Reading an antibody interface on a bacterial transporter

The starting design is an antibody Fv, with heavy (HC) and light (LC) variable domains, set against a helix and the neighboring loop and strand of a transporter from Thermodesulfobacteriota. All structures and changes in binding described here come from computation, not experiment.

Target: MNDGKVYKFVEFVGTSKVSWEDAAINAVNTASKKYSDLRVGEIIKQDLTIEAGKVSLFRVRINISYRFHL

Starting design: VH: EVQLVESGGGLVKPGGSLRLSCAASGFTVSNSLMNWVRQAPGKGLEWVGRILKSFIVNPTDYAAPVKGRFTISRDDSKNTLYLQMNSLKSEDTAVYYCTTPPPGSSYSYALAYWGQGTLVTVSS VL: QSVLTQPPSVSGAPGQRVTISCTGSSSNIGDVYLVYWYQQLPGTAPKLIIYGNSNRPSGVPDRFSASKSGPSASLAITGLQAEDEADYYCQSRKNSSSTTIVFGTGTKVTVL

The two are predicted to dock like this:
């Protein structure tokens, strides 16, 4: 993978009324405001919320890696 | 082949109402993110609103200048998108386009298909 | 509300390179929000020419290219041709709290 580089993980749940892809982008965007050098987003789970028999939100639990710099 | 054809534009007085139609073929409107975009004469593009897929609760969103006055709907049996415009103002004068991402695309904001547009003129 | 700012016009001679900037706040086209570009020939509907920051749809010449760096995006047209004379718009979503769409202010490209 890489030559001894160290990565840390941060986990988010992204949401969107549009799509799971948009939910993932929202999570990564939020992470990028606090963590720099984001590298990989691993989708842990996708789900959705239901109201009155219809979909209300797409949700993504995503584990985001970033380069750790001392 | 994806096609979108707008109709229903015309001259209307301020305070009046008008309903625009967008007839779609080559894909199913109820399973698509359908958008209205307008362009005032000699001006830039302005997003008006969007309706999400039919299985989503509260599927419509609107730009602030039109919220409460415009309503987006669709008729699945006719595969047609509508824009109901009420309380029209001179600022609403524009060519109105319907537009949509490619069917099945993960790029929900990529407006790949456009109709020819229909002109709405709001004038005393 | 949110604004994607473009220069009102750019010009170039045939065969030259022109670039069009698209700048927003970091909440509009910051680190992750995708940018789309449209060409509008006079009297016609807009045509998607770039999606997802840098991808060209089938049928769009490779002399059109685009990139994004933080809150700034750029469209480049190399080998400028008379047929490229048009209005160009960038587009993204409005901000981090909204999935609504915002267009740039538009740039007229003139071929000298």
């Amino acid at each position: 993978m890489n030559d001894g580089k160290v990565y840390k993980f941060v986990e988010f749940v992204g949401t969107s009324k549009v799509s799971w892809e948009d939910a993932a982008i929202n999570a990564v965007n939020t992470a990028s405001k606090k963590y720099s050098d984001l590298r990989v987003g691993e989708i842990i789970k996708q789900d959705l919320t239901i109201e009155a028999g219809k979909v209300s939100l797409f949700r993504v639990r995503i584990n985001i890696s970033y380069r750790f710099h001392l | 082949e994806v096609q979108l054809v707008e109709s229903g534009g015309g001259l209307v007085k301020p305070g009046g109402s008008l309903r625009l139609s967008c007839a779609a073929s080559g894909f199913t409107v109820s399973n698509s993110l359908m958008n209205w975009v307008r362009q005032a004469p000699g001006k830039g593009l302005e997003w008006v609103g969007r309706i999400l897929k039919s299985f989503i609760v509260n599927p419509t969103d609107y730009a602030a200048p039109v919220k409460g006055r415009f309503t987006i709907s669709r008729d699945d049996s006719k595969n047609t998108l509508y824009l109901q415009m009420n309380s029209l103002k001179s600022e609403d004068t524009a060519v109105y386009y319907c537009t949509t991402p490619p069917p099945g695309s993960s790029y929900s904001y990529a407006l790949a298909y456009w109709g020819q547009g229909t002109l709405v003129t709001v004038s005393s | 509300q949110s604004v994607l700012t473009q220069p009102p016009s750019v010009s170039g001679a045939p065969g030259q390179r022109v670039t069009i900037s698209c700048t927003g706040s970091s909440s509009n086209i910051g680190d992750v929000y995708l940018v789309y570009w449209y060409q509008q020939l006079p009297g016609t509907a807009p045509k998607l020419i770039i999606y997802g920051n840098s991808n060209r749809p089938s049928g769009v010449p490779d002399r059109f290219s685009a990139s994004k760096s933080g809150p700034s995006a750029s469209l480049a047209i190399t080998g400028l041709q008379a047929e490229d004379e048009a209005d160009y718009y960038c587009q993204s979503r409005k901000n981090s709290s909204s999935t609504t769409i915002v267009f740039g202010t538009g740039t007229k490209v003139t071929v000298l």

Residues are numbered sequentially along each chain. In CDR-H2, HC Phe55 and Val57 make backbone hydrogen bonds with target Val55, while HC Leu52, Asn58 and the framework residue Asp61 surround target Lys17. On the target helix, Asp22 meets HC Tyr109 of CDR-H3 and LC Arg93 of CDR-L3, and Ile25 and Asn29 meet LC Tyr33 of CDR-L1. Each candidate is compared with the working design, the best one so far.

1. What happens with HC Leu33Pro, Phe55Ser and Ile56Leu plus LC Arg93Tyr? Predicted binding is much weaker. No reliable pose emerges, so only the old contacts offer clues. Serine lacks the ring that lay against target Val55, and tyrosine lacks the charge that paired with target Asp22.

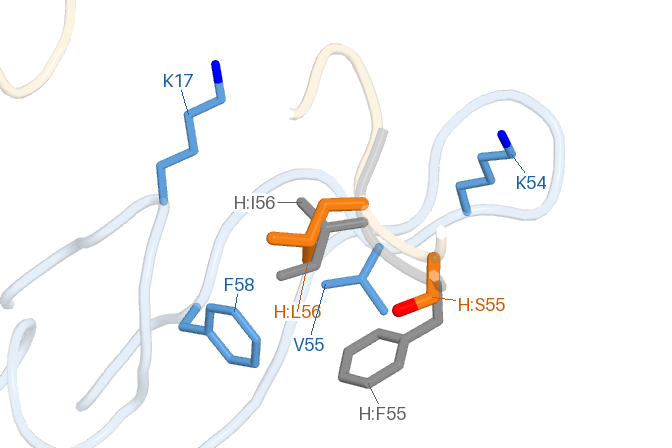
HC Ile56Leu and Phe55Ser near target Lys17, Val55 and Phe58, with old side chains gray, new ones orange and target residues blue. Only one of the repeated predictions is pictured each time, with dashes for its possible hydrogen bonds; the text follows the consensus of the predictions, so the two can differ.

2. How do HC Arg50Leu, Val57Arg and Tyr109Trp fare with LC Ser96Thr? The set is predicted to be neutral and is not kept. HC Arg57 retains the backbone bond to target Val55 and adds a salt bridge to Glu51, while HC Trp109 still hydrogen-bonds to target Asp22. Losses elsewhere, including HC Asp61's bridge to target Lys17, may offset the gains.

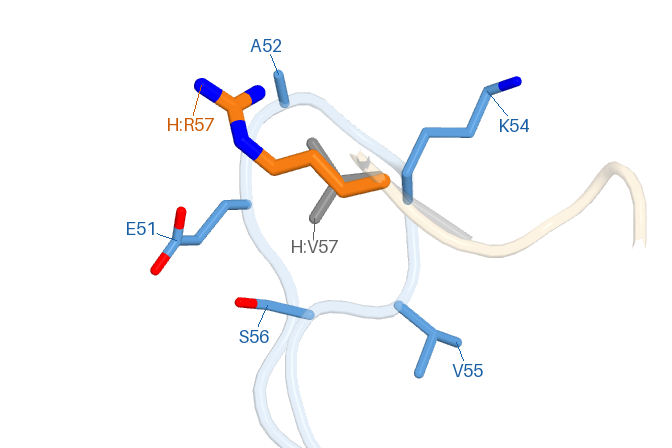
HC Val57Arg beside target Glu51, Lys54, Val55 and Ser56.

3. What of HC Leu52Gln with Tyr109Ile? This candidate is predicted to bind far worse. Its placement is uncertain, but glutamine puts a polar group where leucine lay against target Lys17, and isoleucine cannot supply tyrosine's hydrogen bond to target Asp22. Either could matter.

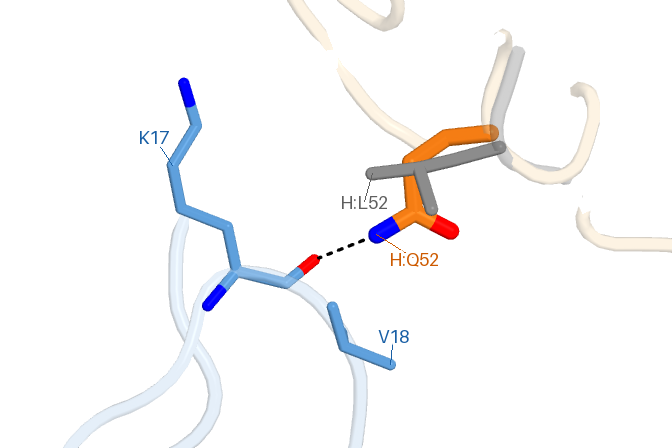
HC Leu52Gln near target Lys17 and Val18.

4. Where do HC Leu52Gly and Asn58Leu with LC Tyr33Asp and Thr99Val lead? Predicted binding is far weaker, with no dependable model of the complex. Glycine removes a side chain that supported target Lys17, and aspartate replaces a ring covering target Ile25 with a small charged group. Both plausibly cost nonpolar contact.

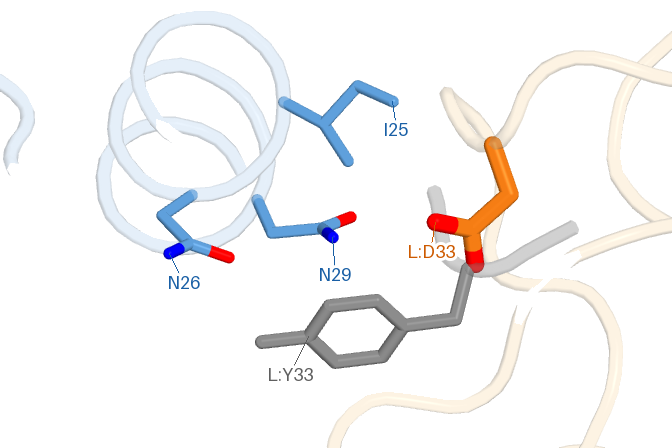
LC Tyr33Asp beside target Ile25, Asn26 and Asn29.

5. How about HC Leu52Arg, Ser106Gly and Tyr109Lys with LC Tyr33Thr? Together they are predicted to be strongly deleterious. The pose is unresolved, though arginine would bring positive charge toward target Lys17, and the tyrosine rings that met target Asp22 and Ile25 are both gone.

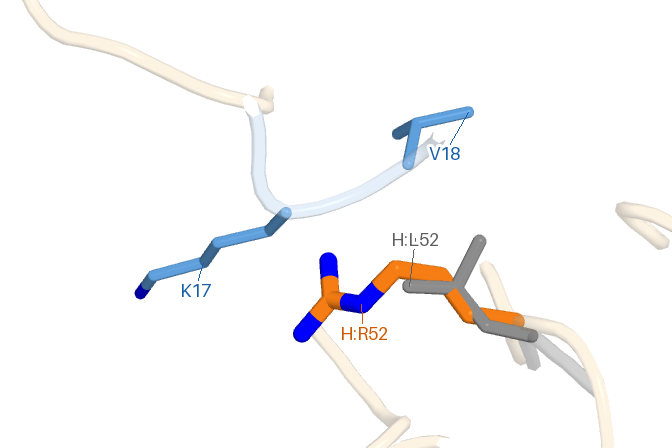
HC Leu52Arg near target Lys17 and Val18.

6. What comes of HC Arg50Thr and LC Ser96Pro? Predicted binding is about the same, and the working design stands. HC Arg50 only grazed target Val18, so it has little to lose, and the LC proline now rests against target Asn26. HC Tyr109 lets go of target Asp22, perhaps balanced by new HC contacts with target Lys17 and Val18.

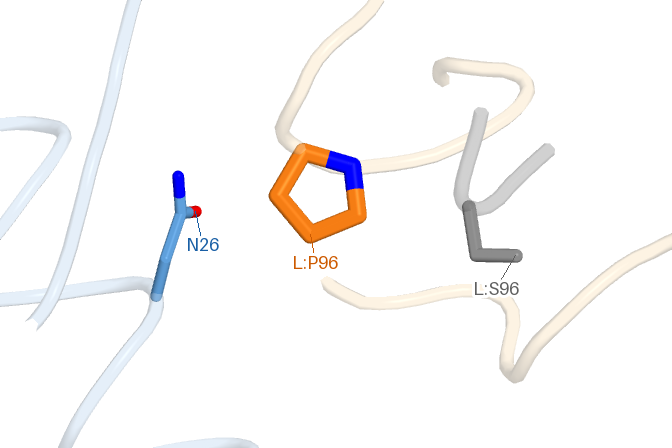
LC Ser96Pro near target Asn26, with the old binder overlaid on the new pose.

7. What follows from HC Asn58Asp and LC Asp31Gly? Predicted binding is stronger, and both mutations enter the working design. HC Asp58 keeps the backbone hydrogen bond to target Lys17, while LC residue 31 still only brushes the helix. HC Leu33 gains contact with target Val18 and HC Ile56 with target Val55, but HC Asp61's salt bridge is lost. Negative charge near the lysine may help, although the contacts give no clear explanation.

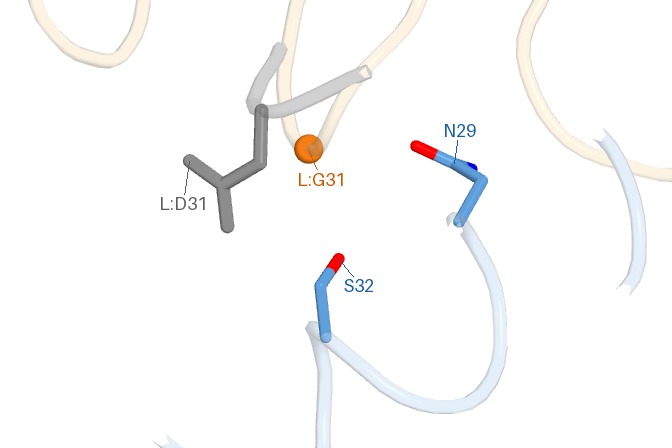
LC Asp31Gly beside target Asn29 and Ser32.

8. What do HC Val57Ala and Ser108Pro do alongside LC Gly31Arg and Ser97Asp? They are predicted to strengthen binding, and all four are carried forward. HC Pro108 sets its nonpolar ring against target Val18, which serine only skimmed. LC Arg31 lies along target Ser32 and makes a backbone hydrogen bond with Asn29. HC Ala57 preserves the strand pairing, HC Asp61's bridge returns, and LC Asp97 makes no lasting contact. No single mutation can be credited.

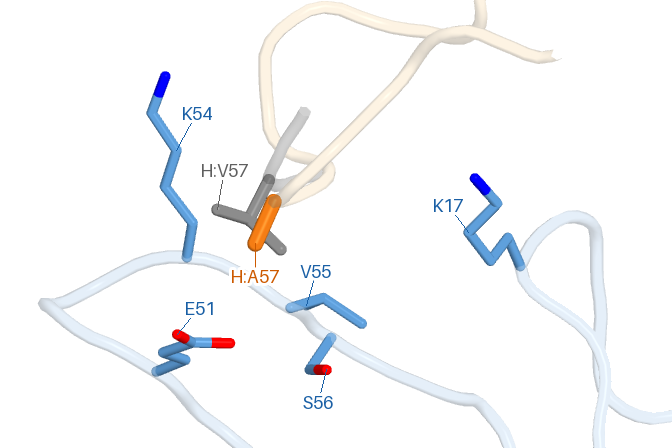
HC Val57Ala among target Lys17, Glu51, Lys54, Val55 and Ser56.

9. How does HC Lys53Pro pair with LC Arg31Gly? The candidate is predicted to bind worse. Glycine gives up arginine's hold on target Asn29 and Ser32. HC residue 53 has no stable target contact in either form, but proline may reshape CDR-H2, since HC Ile56 and Asp61 both release target Lys17.

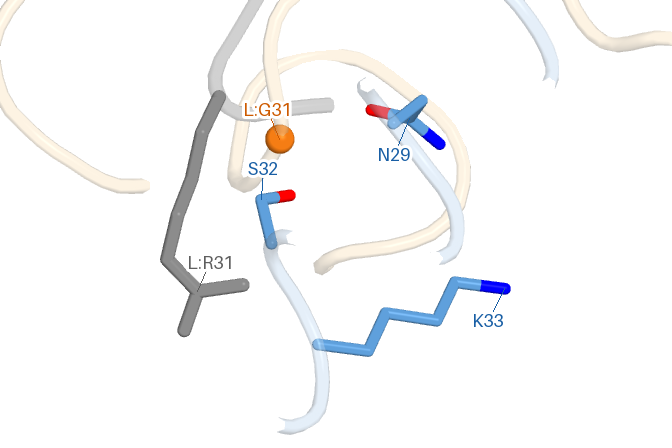
LC Arg31Gly beside target Asn29, Ser32 and Lys33.

10. What about HC Phe55Trp and Ile56Leu with LC Tyr33Glu and Ser96Leu? These are predicted to weaken binding greatly, and no trustworthy pose results. Tryptophan and leucine remain hydrophobic but alter the shape presented to target Val55 and Phe58. Glutamate would be a poor substitute for the ring against target Ile25.

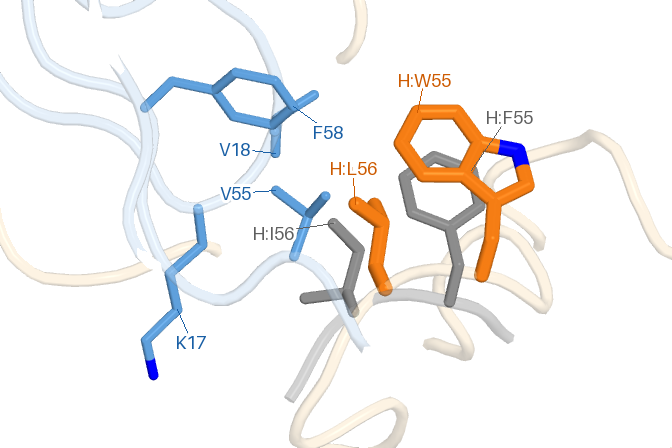
HC Ile56Leu and Phe55Trp near target Lys17, Val18, Val55 and Phe58.

11. How does the design take HC Pro108Val with LC Gly30Ser, Tyr33Val and Asn95Ser? Predicted binding is much weaker. HC Val108 still meets target Val18, and both LC serines hydrogen-bond with target Asn29, though the bond to Lys33 goes. LC Val33 loses all of tyrosine's contacts with target Ile25, Asn26 and Asn29, making the shorter side chain the likeliest cause.

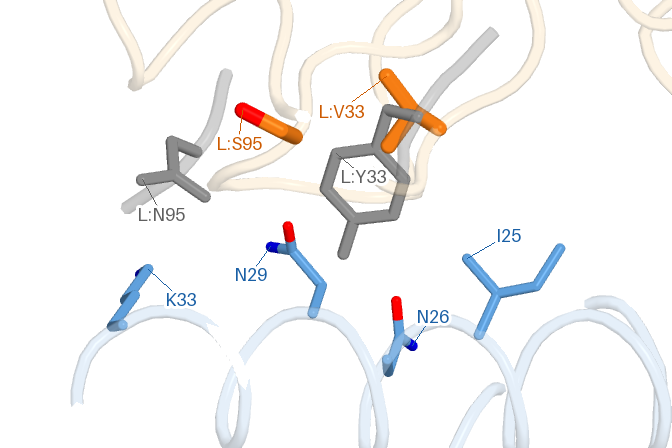
LC Tyr33Val and Asn95Ser beside target Ile25, Asn26, Asn29 and Lys33.

12. What if LC Arg31Gly comes with LC Lys94Asp? The pair is predicted to be neutral and is not adopted. LC Asp94, like the lysine, makes no steady contact. LC Arg31's contacts fade and LC Arg93 releases target Asp22 and Asn26, but other CDR-L1 residues bond to target Asn29 and Lys33, possibly compensating. This hints that HC Lys53Pro contributed to the setback in candidate 9.

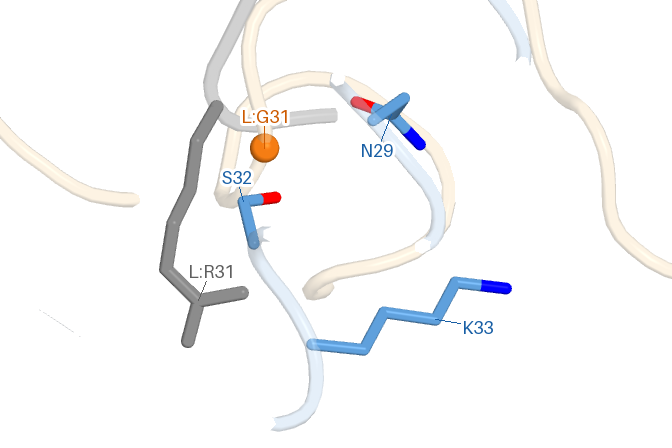
LC Arg31Gly near target Asn29, Ser32 and Lys33.

13. What results from HC Phe55Met, Pro59Asp and Tyr109Lys with LC Arg31Ala? This combination is predicted to bind far worse and cannot be placed reliably. Flexible chains replace the rings that met target Val55 and Asp22, and losing proline may loosen CDR-H2, but the effects cannot be separated.

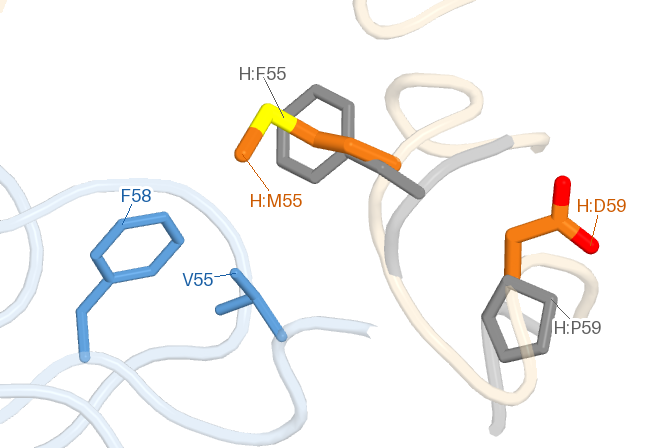
HC Phe55Met and Pro59Asp with target Val55 and Phe58.

14. How do LC Arg31Leu and Arg93His perform? Predicted binding is weaker. Leucine keeps the contact with target Ser32 but not the bond to Asn29. Histidine, shorter and mostly uncharged, loses arginine's salt bridge to target Asp22 and hydrogen bond to Asn26. LC Ser98 bonds to both instead, apparently without making up the difference.

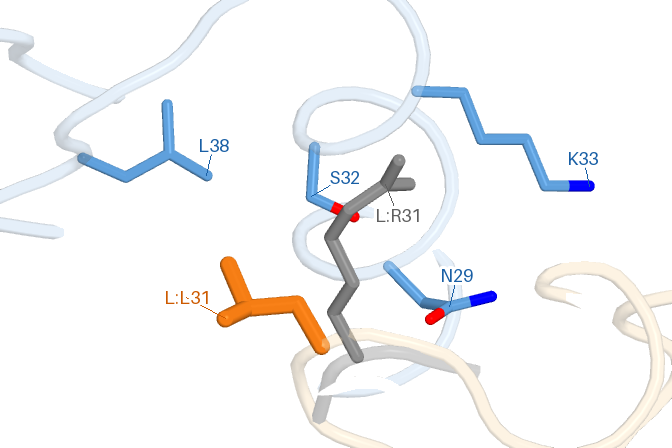
LC Arg31Leu near target Asn29, Ser32, Lys33 and Leu38.

15. And HC Pro108Gln with LC Arg93His? The pair is predicted to be deleterious. Glutamine stays against target Val18 and adds a hydrogen bond to Ser19, while histidine again fails to engage target Asp22 and Asn26. As the mutation shared with candidate 14, LC Arg93His is the stronger suspect.

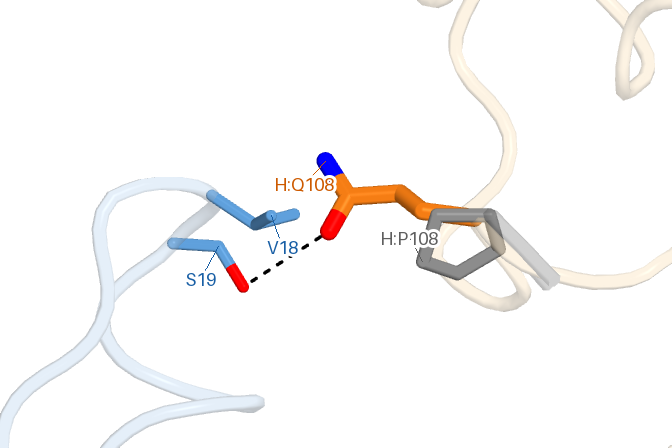
HC Pro108Gln beside target Val18 and Ser19.

16. What is the effect of HC Tyr109Lys with LC Ser96Tyr? They are predicted to weaken binding sharply. Despite its complementary charge, lysine forms no lasting contact with target Asp22, and the new LC tyrosine finds no partner. The binder shifts, bringing HC Asp58 near the like-charged target Glu51. Since tryptophan was tolerated at HC 109 in candidate 2, a ring with a hydrogen-bond donor seems more useful than charge.

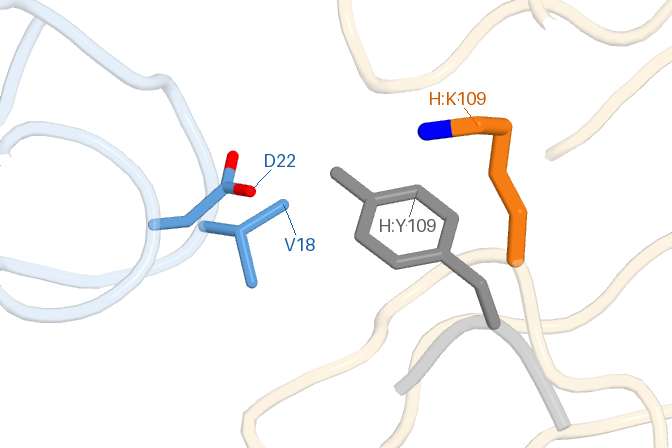
HC Tyr109Lys near target Val18 and Asp22.

17. What do HC Phe55Leu and Ile56Leu bring? Predicted binding is far weaker. HC Leu55 keeps the backbone bond to target Val55 but loses the ring's packing against it. HC Leu56 still meets target Val55 and Phe58 but leaves Lys17. Even with a new salt bridge from HC Asp58 to that lysine, hydrophobicity without the original shape appears insufficient.

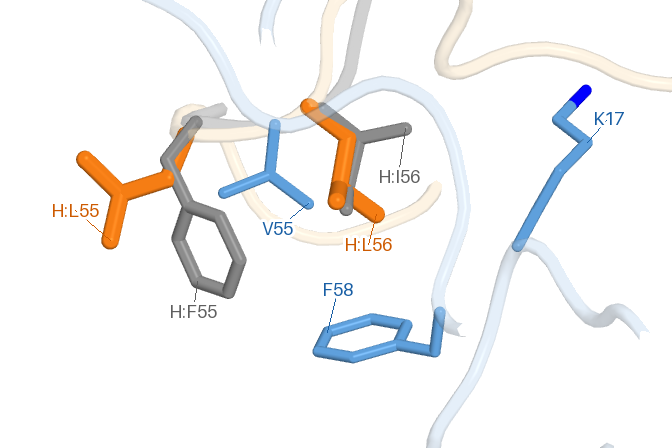
HC Ile56Leu and Phe55Leu near target Lys17, Val55 and Phe58.

The best design overall is candidate 8, which differs from the start by HC Val57Ala, Asn58Asp and Ser108Pro and LC Asp31Arg and Ser97Asp. It is predicted to bind far better than the starting design, with moderate confidence in the modelled interface.

Final design: VH: EVQLVESGGGLVKPGGSLRLSCAASGFTVSNSLMNWVRQAPGKGLEWVGRILKSFIADPTDYAAPVKGRFTISRDDSKNTLYLQMNSLKSEDTAVYYCTTPPPGSSYPYALAYWGQGTLVTVSS VL: QSVLTQPPSVSGAPGQRVTISCTGSSSNIGRVYLVYWYQQLPGTAPKLIIYGNSNRPSGVPDRFSASKSGPSASLAITGLQAEDEADYYCQSRKNSDSTTIVFGTGTKVTVL

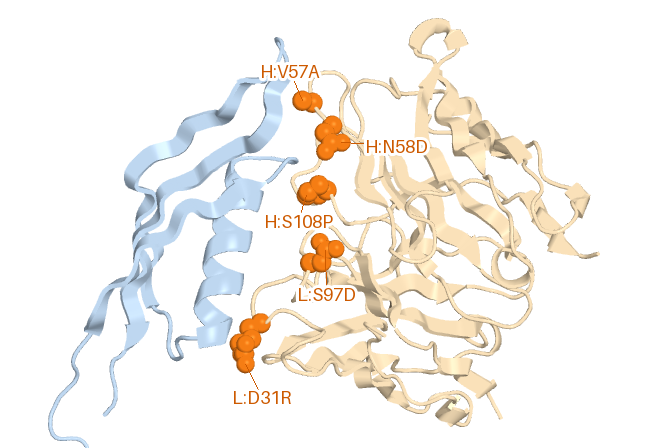
The final complex, with the target pale blue, the binder pale orange and side chains that differ from the start as orange spheres.

Along the target strand, the predictions favor backbone pairing with Val55, backed by phenylalanine at HC 55 and isoleucine at HC 56, while alanine suffices at HC 57. Around target Lys17 and Val18, they favor leucine at HC 52, aspartates at HC 58 and 61, and proline at HC 108. On the helix, they favor a hydrogen-bonding aromatic at HC 109 and arginine at LC 93 for target Asp22, and tyrosine at LC 33 for target Ile25, Asn26 and Asn29. Arginine at LC 31 adds contact but appears replaceable.

The predictions argue against exchanging those rings for small, aliphatic or charged side chains, replacing HC Leu52 or LC Arg93, or reshaping the HC 55–56 pair even conservatively. Because every candidate combines mutations, each preference remains an inference.